The target is flavin reductase from Streptomyces: MAGIVTAGQHGQHGPQAGARSGRADESSFRRAMGTFGTGVAVVTTTGPGGPYATTVNSLTSVSLEPPLLLVCLKKGARTAAAVSAAGAFTVSVLSAGQAGTAARLAASGRPSGERALEGIPHRPGWHGIPVLSGSLSHFGCRVERELPGGDHTIFLGRVHELGTAPDDEPLLYYRGQFARLG

The starting antibody Fv, with each chain numbered sequentially: VH: QVQLVQSGAEVKKPGASVKVSCRASGYEFANFEISWVRQAPGQGLEWMGWINMLDSFTDYSQKLQGRVTMTTDTSTNTVYMELRTLQSDDTAVYYCARWGIFDLMYSYNYDMDVWGQGTTVTVSS VL: DVVMTQSPLSLPVTLGQPASISCRSSQSLLDDDGDDVLNWFQQGPGQSPRRLIYKASNRASGVPDRFSGSGSGTDFTLKISRVEAEDVGVYYCMQLAQGPYTFGGGTKVEIK

Predicted complex (target, then binder):
């Protein structure tokens, strides 16, 4: 799963001041994008082989009428293929207490299949797709459209079901690190 | 500077337990996991398990399940690894290592990018 | 468990010449994100391991560009384009695709 600002953030750059323009190489792009603080969410879906889940920070509200959001999933990822095949997914927006869950579902070697959500509290949501317990909100979505986005696929989702629990702090992501409100 | 500093060498008898500490500094420890790896004399590296710093979720190698416990102390940025019922073949250098900063957009991981200096545990019979 | 097999076990090299180390896994290392989750580490004499390559081909920060990783699925290679004296030590591959995470047996690089 993608994030911003890491140990690879330096290429062969010369001195760079904050306002100076430079080339959009990979490390500079990630570093610059990392200044945009985000929430953190988990995308889930179902399919052969069990549930699929991955952590994202690419959630964006798109439209109120109809109610649309989008998420970006890496091309070649099993979760992206599963979302495409199912035509449906759930977004669970994470609370500050769920940093461990976020880290696990972002990890390269995370369990898959029946074990994908092992130890992670969840319940069936819209069309039986897991909703992570303890989340601030969730959105049950039908895939409205898939759009190419370079090395990612943009999934435009029509929201058919949602819920909120707004009495907790959000999990945030800033400069490549999980964070919380001050 | 990012550092993992481990507790000092230990000599134990068979049947005893050892508890090795790994203290993190120079980074926000809440955003990382700690893995433990050991290396018997003249041998390769063996992964033992890992612990999430925030929710204390653990995953241990099946070989060590039931003998190893990993815990955290968030007030001191410290992870502990306890290995019980020691045998002579548990003699090894024990390393802690962190997983790196995640890049949620590009699936980047700094898996085991920073290692502690190692703790020699000798089990003599 | 995923078995990681390295070859050769011992690699005597001449300074300034290229070197190549092979790592093969018993099953595919592609994870749910579509990445080959294979890392390479170097352990110098008396030292802790140091990460060289992550996700098969990405060079870690501070690692000289003479090191490169390649491969996909089950077959991976670490190359040193021009061996220097400081490159001696034992090199390990490690898979992080499926727990329990496992290392290769190591390749000892020596100057001959």
């Amino acid at each position: 799963m993608a994030g911003i600002v890491t140990a690879g953030q330096h290429g062969q750059h010369g001195p760079q001041a904050g306002a100076r323009s430079g080339r959009a190489d990979e490390s500079s792009f990630r570093r610059a994008m990392g200044t945009f603080g985000t929430g953190v969410a988990v995308v889930t879906t179902t399919g052969p082989g069990g549930p699929y889940a991955t952590t994202v920070n690419s959630l964006t509200s798109v439209s109120l009428e109809p109610p649309l959001l989008l998420v970006c999933l890496k091309k070649g990822a099993r979760t992206a293929a599963a979302v495409s095949a199912a035509g449906a997914f759930t977004v669970s927006v994470l609370s500050a207490g769920q940093a461990g869950t976020a880290a696990r579902l972002a990890a390269s070697g995370r369990p898959s299949g029946e074990r994908a959500l092992e130890g992670i509290p969840h319940r069936p949501g819209w069309h039986g797709i897991p909703v992570l317990s303890g989340s601030l909100s969730h959105f049950g979505c039908r895939v409205e459209r898939e759009l190419p986005g370079g090395d990612h696929t943009i999934f435009l989702g029509r929201v058919h079901e949602l819920g909120t629990a707004p009495d907790d702090e959000p999990l945030l992501y800033y400069r490549g690190q999980f964070a919380r409100l001050g | 500077q990012v550092q993992l500093v481990q507790s000092g060498a230990e000599v134990k008898k068979p049947g005893a337990s050892v508890k090795v500490s790994c203290r993190a500094s120079g980074y926000e420890f809440a955003n990382f996991e700690i893995s433990w790896v050991r290396q018997a004399p003249g041998q390769g590296l063996e992964w033992m398990g890992w612990i999430n710093m925030l929710d204390s979720f653990t995953d241990y190698s099946q070989k060590l399940q039931g003998r190893v416990t990993m815990t955290t102390d968030t007030s001191t940025n410290t992870v502990y690894m306890e290995l019980r019922t020691l045998q002579s073949d548990d003699t090894a250098v024990y390393y802690c290592a962190r997983w790196g900063i995640f890049d949620l957009m590009y699936s980047y991981n700094y898996d085991m990018d920073v290692w502690g200096q190692g703790t020699t545990v000798t089990v003599s019979s | 468990d995923v078995v990681m097999t390295q070859s050769p076990l011992s690699l005597p090299v001449t300074l300034g010449q290229p070197a190549s180390i092979s790592c093969r896994s018993s099953q595919s290392l592609l994870d749910d994100d579509g990445d080959d989750v294979l890392n390479w580490f170097q352990q110098g004499p008396g030292q802790s391991p140091r990460r060289l390559i992550y996700k098969a081909s990405n060079r870690a920060s501070g690692v000289p560009d003479r090191f490169s990783g390649s491969g996909s699925g089950t077959d991976f290679t670490l190359k040193i384009s021009r061996v220097e004296a400081e490159d001696v030590g034992v090199y390990y591959c490690m898979q992080l695709a499926q727990g329990p995470y496992t290392f290769g047996g190591g390749t000892k690089v020596e100057i001959k």

Every structure and effect described here was predicted, and none was measured.

## Step 1: Heavy 57 and 105, light 97

Heavy F57W/M105N with light A97N was disfavored by the calculation. In the starting design, heavy Phe57 rested against target Arg104 and heavy Met105 against target His152, while light Ala97 grazed target Gly109. The variant could not be placed reliably, so contacts offered no explanation. The starting design remained the template.

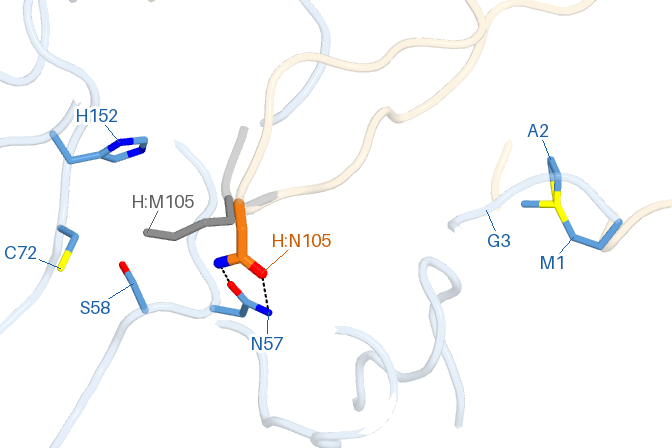
Heavy M105N near target Asn57, Ser58 and His152, with the old side chain gray, the new one orange and target residues blue. The close-ups each come from a single predicted structure, whose polar contacts are dashed; some don't hold up in repeat predictions, and the text doesn't count them.

## Step 2: Heavy 31, 52 and 105

Heavy N31G/N52A/M105L scored above the template and replaced it. Leu105 preserved methionine's side-chain contact and backbone hydrogen bond with target His152. The smaller Gly31 and Ala52 largely gave up contacts with target Gln177, Phe178 and Gly100. Trimming them may have let the antibody settle differently: the pose shifted, and heavy Asp55 gained a hydrogen bond to the backbone of target Ala99.

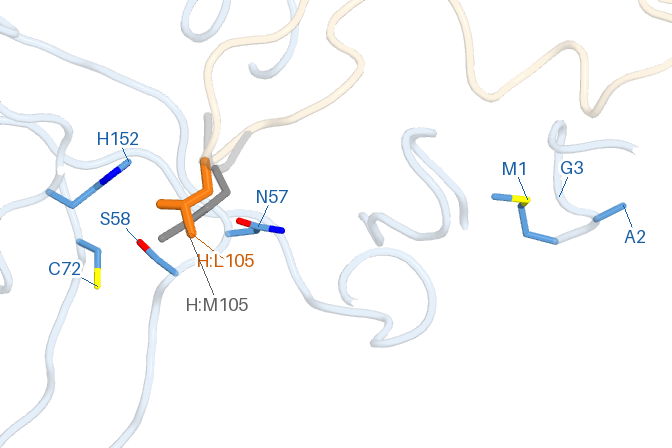
Heavy M105L near target Asn57, Ser58 and His152.

## Step 3: Heavy 55 and 107

Predicted affinity decreased with heavy D55L/S107D. Asp55 had hydrogen-bonded to the backbone of target Ala99 and Gly100. Leucine's side chain cannot do so, and in a shifted pose it lay against target Ala99, Phe178 and Arg180. Position 107 stayed peripheral, making the lost bonds a plausible cause.

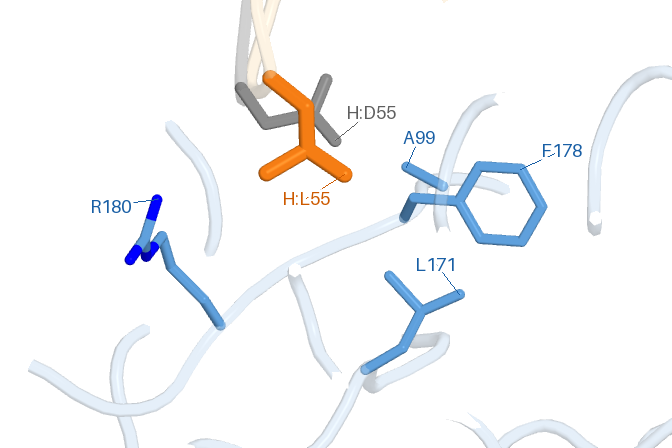
Heavy D55L near target Ala99, Phe178 and Arg180, with the old binder laid onto the new pose.

## Step 4: Heavy 57 and 104, light 31 and 35

Heavy F57Q/L104N with light D31N/D35Y was predicted to bind worse. Heavy Leu104 had nestled among target Thr55, Val56, Asn57 and Tyr173; asparagine exchanged that packing for hydrogen bonds to target Thr54 and Thr55. Heavy Gln57 made little contact, and light Tyr35 forfeited the salt bridge to target Lys74. Both light swaps added bonds to target Ser108, apparently too little compensation.

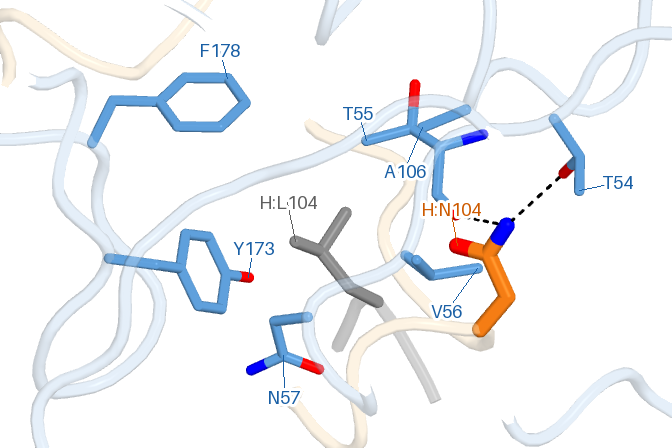
Heavy L104N among target Thr54, Thr55, Val56, Asn57 and Tyr173.

## Step 5: Heavy 57 and 101, light 33 and 96

Heavy F57W/I101A with light D33S/L96K scored far below the template. No dependable complex emerged. Serine removed the charge that had paired light Asp33 with target Arg110, and alanine shortened the heavy Ile101 side chain that had met target Ala106, but the loss could not be assigned to any one swap.

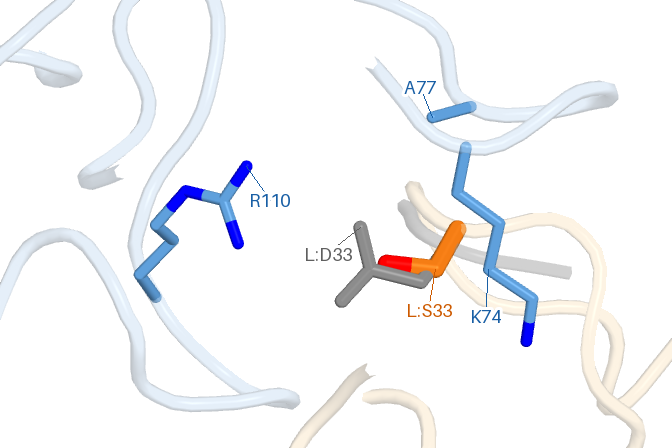
Light D33S near target Lys74, Ala77 and Arg110.

## Step 6: Heavy 102, light 32

Heavy F102L with light D32Q was predicted to stabilize the complex and became the template. Heavy Leu102 retained the backbone bond to target Tyr173. Light Gln32 surrendered the salt bridge to target Arg78 but kept their backbone bond, and added hydrogen bonds to the backbone of target Arg110 and Pro111. The longer, neutral amide, which can donate hydrogen bonds, may have suited this loop better.

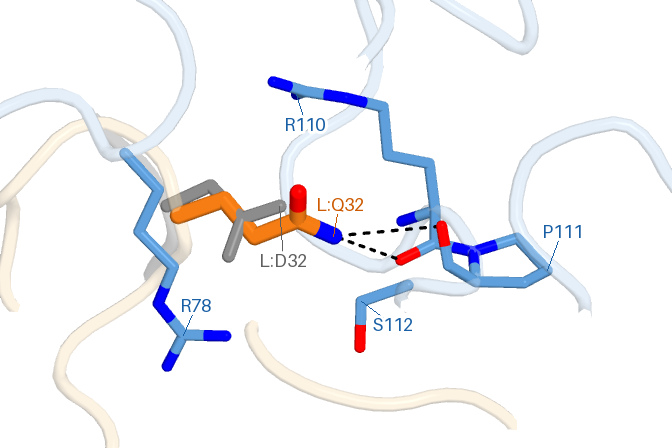
Light D32Q among target Arg78, Arg110, Pro111 and Ser112.

## Step 7: Heavy 57, light 37 and 96

Predicted affinity decreased sharply with heavy F57L and light V37P/L96F. Heavy Leu57 lost the ring's contacts with target Gly100 and Arg104. Light Pro37 still met target Ser108, but light Phe96 lacked leucine's backbone bond to target Gly109. The pose shifted and heavy Asp55 left target Ala99, suggesting that several attachments loosened together.

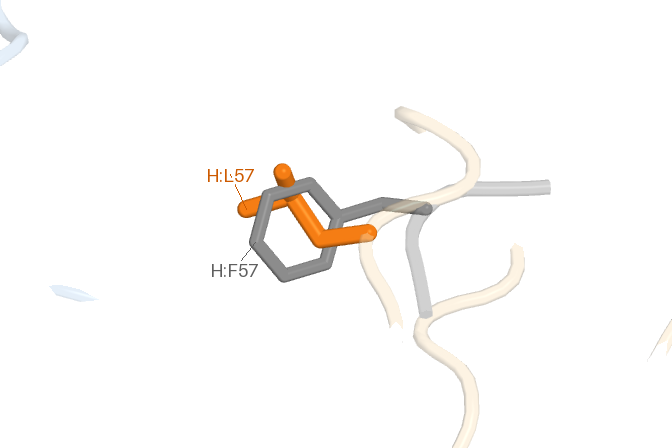
Heavy F57L, with the old binder laid onto the new pose and no target residue close enough to draw.

## Step 8: Heavy 102 and 103, light 101

The calculation disfavored heavy L102D/D103S with light Y101M. Both heavy positions lost their backbone bonds to target Tyr173, and Ser103 abandoned target Arg30 for Ala106. Light Met101 made no lasting contact. With the pose shifted, displacement of heavy CDR3 probably contributed.

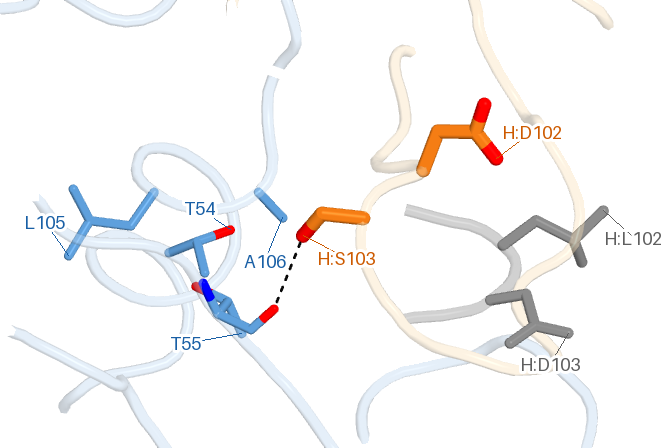
Heavy L102D/D103S near target Thr55 and Ala106, with the old binder laid onto the new pose.

## Step 9: Light 99

Light G99Y was predicted to bind better and was carried forward. Glycine had only brushed target Gly109, whereas tyrosine lay against both Gly109 and Pro111. Aromatic rings fit well against proline and exposed backbone, a likely source of the gain. Heavy Asp59 also formed a salt bridge with target Arg104.

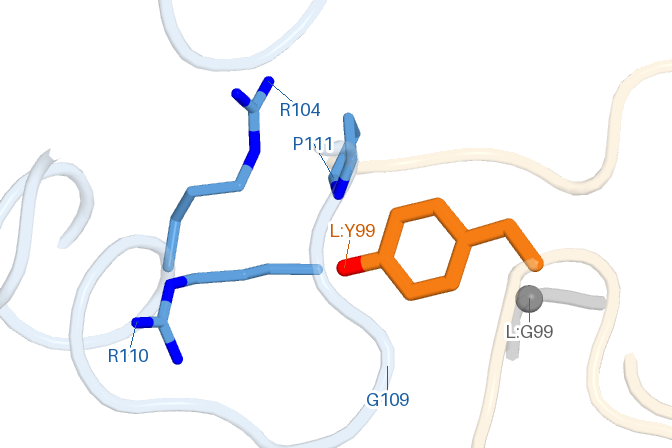
Light G99Y beside target Gly109, Arg110 and Pro111.

## Step 10: Heavy 107

Heavy S107N scored about level with the template, which was retained. Serine had no consistent target partner and asparagine only skimmed target Ala106, so little changed locally.

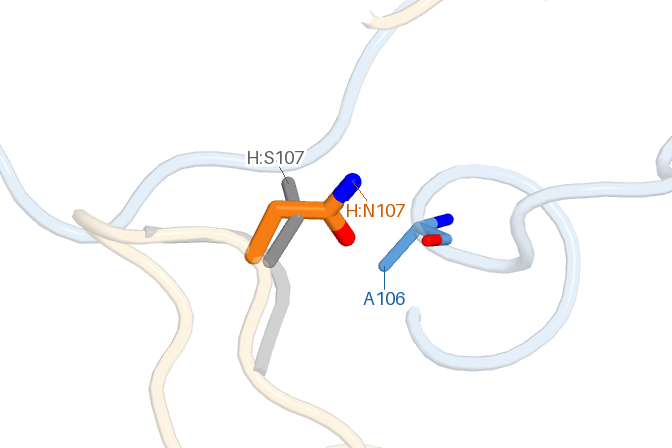
Heavy S107N near target Ala106.

## Step 11: Heavy 55 and 101, light 96

Heavy D55R/I101Y with light L96M was predicted to destabilize the complex severely. The variant's position was too uncertain to assign contacts. Arginine reversed the charge where heavy Asp55 had bonded to the backbone of target Ala99 and Gly100, and tyrosine added bulk beside target Ala106. Either might have interfered, as might the light swap beside target Gly109.

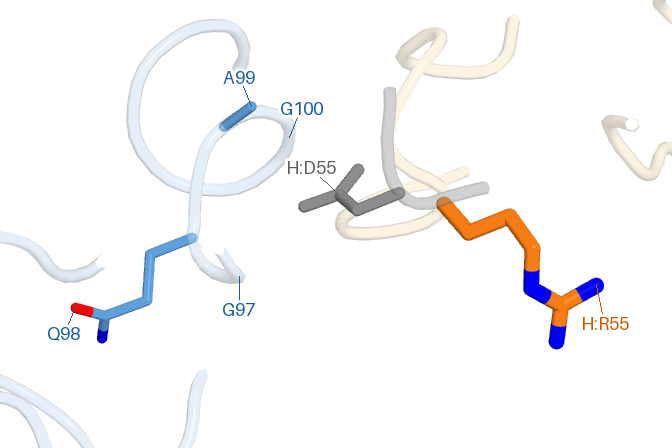
Heavy D55R near target Gly97, Ala99 and Gly100, with the variant laid onto the earlier design's pose.

## Step 12: Heavy 57, 102 and 104, light 98

Heavy F57S/L102W/L104F with light Q98Y was strongly disfavored by the calculation. Heavy Ser57 lost target Arg104 and scarcely reached Gly100. Yet heavy Trp102 gained target Ala106 and Ala107, heavy Phe104 kept leucine's partners, and light Tyr98 stayed marginal. The contacts did not readily explain so large a loss.

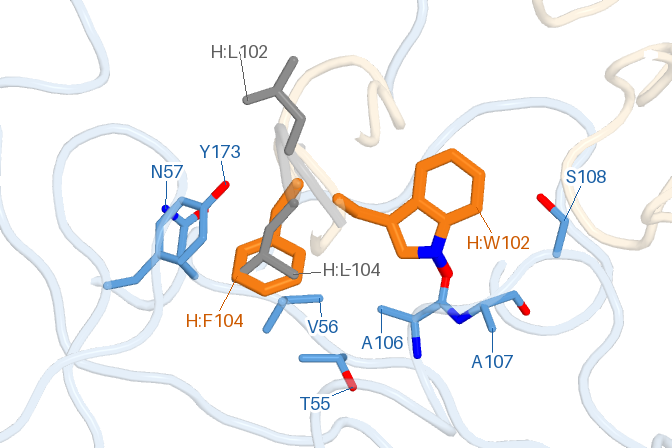
Heavy L102W/L104F near target Thr55, Asn57, Ala106, Ala107 and Tyr173.

## Step 13: Heavy 101, 104, 107 and 108

Predicted affinity increased with heavy I101V/L104I/S107N/Y108E, which became the template. Val101 added target Tyr173 and Phe178 to its contact with Ala106, while Ile104 exchanged target Phe178 for Val56. Glu108 formed a salt bridge where tyrosine had merely leaned on target Arg30, and Asn107 reached target Lys74. Since S107N alone had been neutral, the gain probably involved the closer fit, the new charge pair or both.

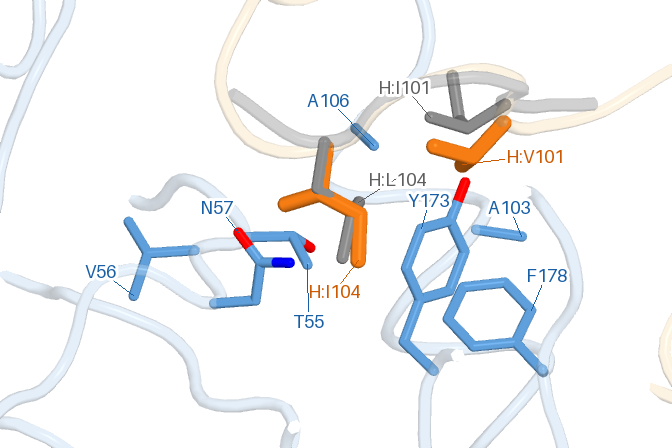
Heavy I101V/L104I among target Thr55, Val56, Ala106, Tyr173 and Phe178.

## Step 14: Heavy 29, 33 and 101, light 101

Heavy F29Y/E33V/V101H with light Y101L scored below the template. Heavy Tyr29 lost target Gln177, and heavy Val33 lost target Phe178. Heavy His101 gave up valine's packing and backbone bond to target Tyr173, while light Leu101 no longer held target Ser108. Any of these losses could have mattered.

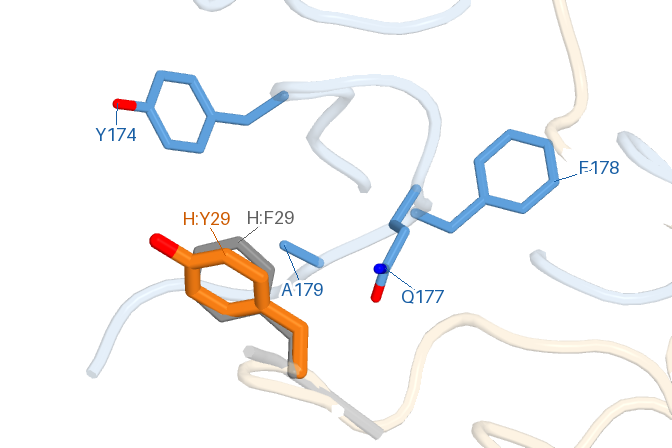
Heavy F29Y near target Tyr174, Gln177 and Ala179.

## Step 15: Heavy 110

Heavy Y110L was predicted to bind worse. Tyrosine had hydrogen-bonded to the backbone of target Gly176; leucine, lacking a hydroxyl, found no steady partner. Heavy Tyr27, Glu28 and Phe29 also lost contacts with target Gln177 or Tyr174, suggesting that Tyr110 helped seat heavy CDR1.

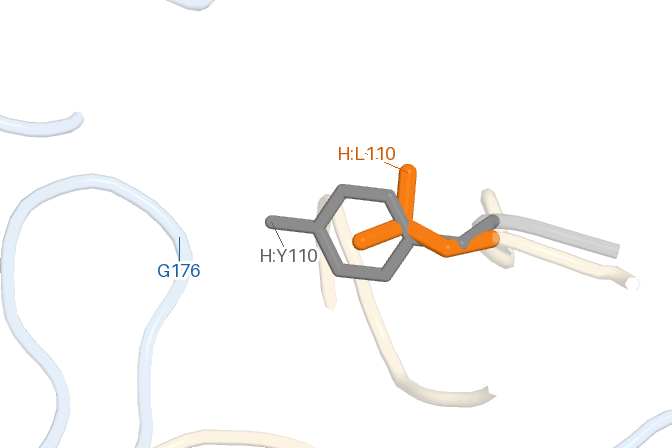
Heavy Y110L near target Gly176.

## Step 16: Light 98 and 101

Light Q98H/Y101S was predicted to destabilize the complex substantially. Position 98 remained at the fringe of target Gly109, but Ser101 lost tyrosine's packing and hydrogen bond with target Ser108, probably because it was too short. Heavy CDR1 also lost contacts with target Gln177, Phe178 and Ala179.

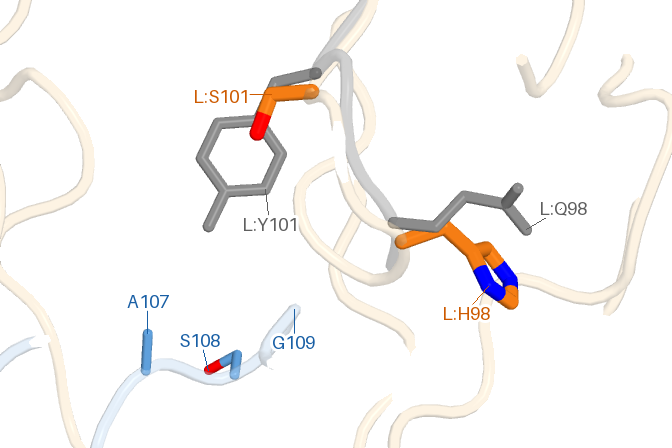
Light Q98H/Y101S near target Ala107, Ser108 and Gly109.

## What the predictions favor

The best design came from step 13 and carried heavy N31G/N52A/I101V/F102L/L104I/M105L/S107N/Y108E and light D32Q/G99Y. It scored far above the start, with a confidently modelled interface.

Its sequence: VH: QVQLVQSGAEVKKPGASVKVSCRASGYEFAGFEISWVRQAPGQGLEWMGWIAMLDSFTDYSQKLQGRVTMTTDTSTNTVYMELRTLQSDDTAVYYCARWGVLDILYNENYDMDVWGQGTTVTVSS VL: DVVMTQSPLSLPVTLGQPASISCRSSQSLLDQDGDDVLNWFQQGPGQSPRRLIYKASNRASGVPDRFSGSGSGTDFTLKISRVEAEDVGVYYCMQLAQYPYTFGGGTKVEIK

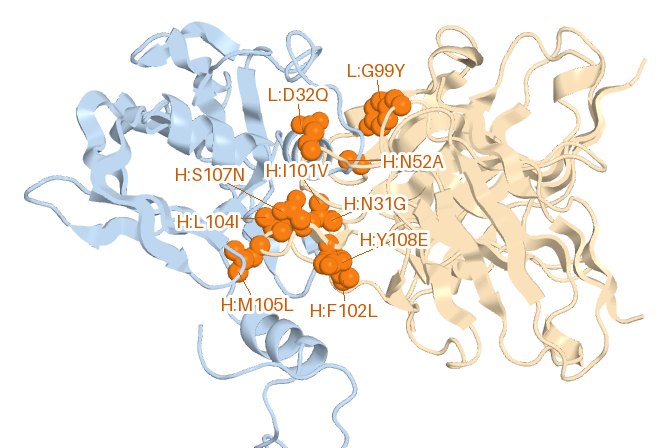
The final complex, with the target pale blue, the binder pale orange and side chains changed from the start as orange spheres.

The predictions favored a heavy CDR3 bonded through its backbone to target Tyr173 and His152, with modest aliphatic side chains: Val101, Leu102, Ile104 and Leu105. Acidic side chains met the target's basic ones: heavy Asp103 and Glu108 at Arg30, heavy Asp59 at Arg104, light Asp33 at Arg110 and light Asp35 at Lys74. Exposed target backbone suited hydrogen-bonding side chains, namely heavy Asp55, heavy Tyr110, light Gln32 and light Tyr101. A ring at light 99 covered target Gly109 and Pro111.

The calculation argued against replacing heavy Asp55, Phe57 or Tyr110, or light Leu96 or Tyr101, and against aromatic bulk at heavy 101 or 104. Only the preferences for tyrosine at light 99 and heavy 110 were isolated by single swaps; the rest were inferred from combined changes and modelled contacts.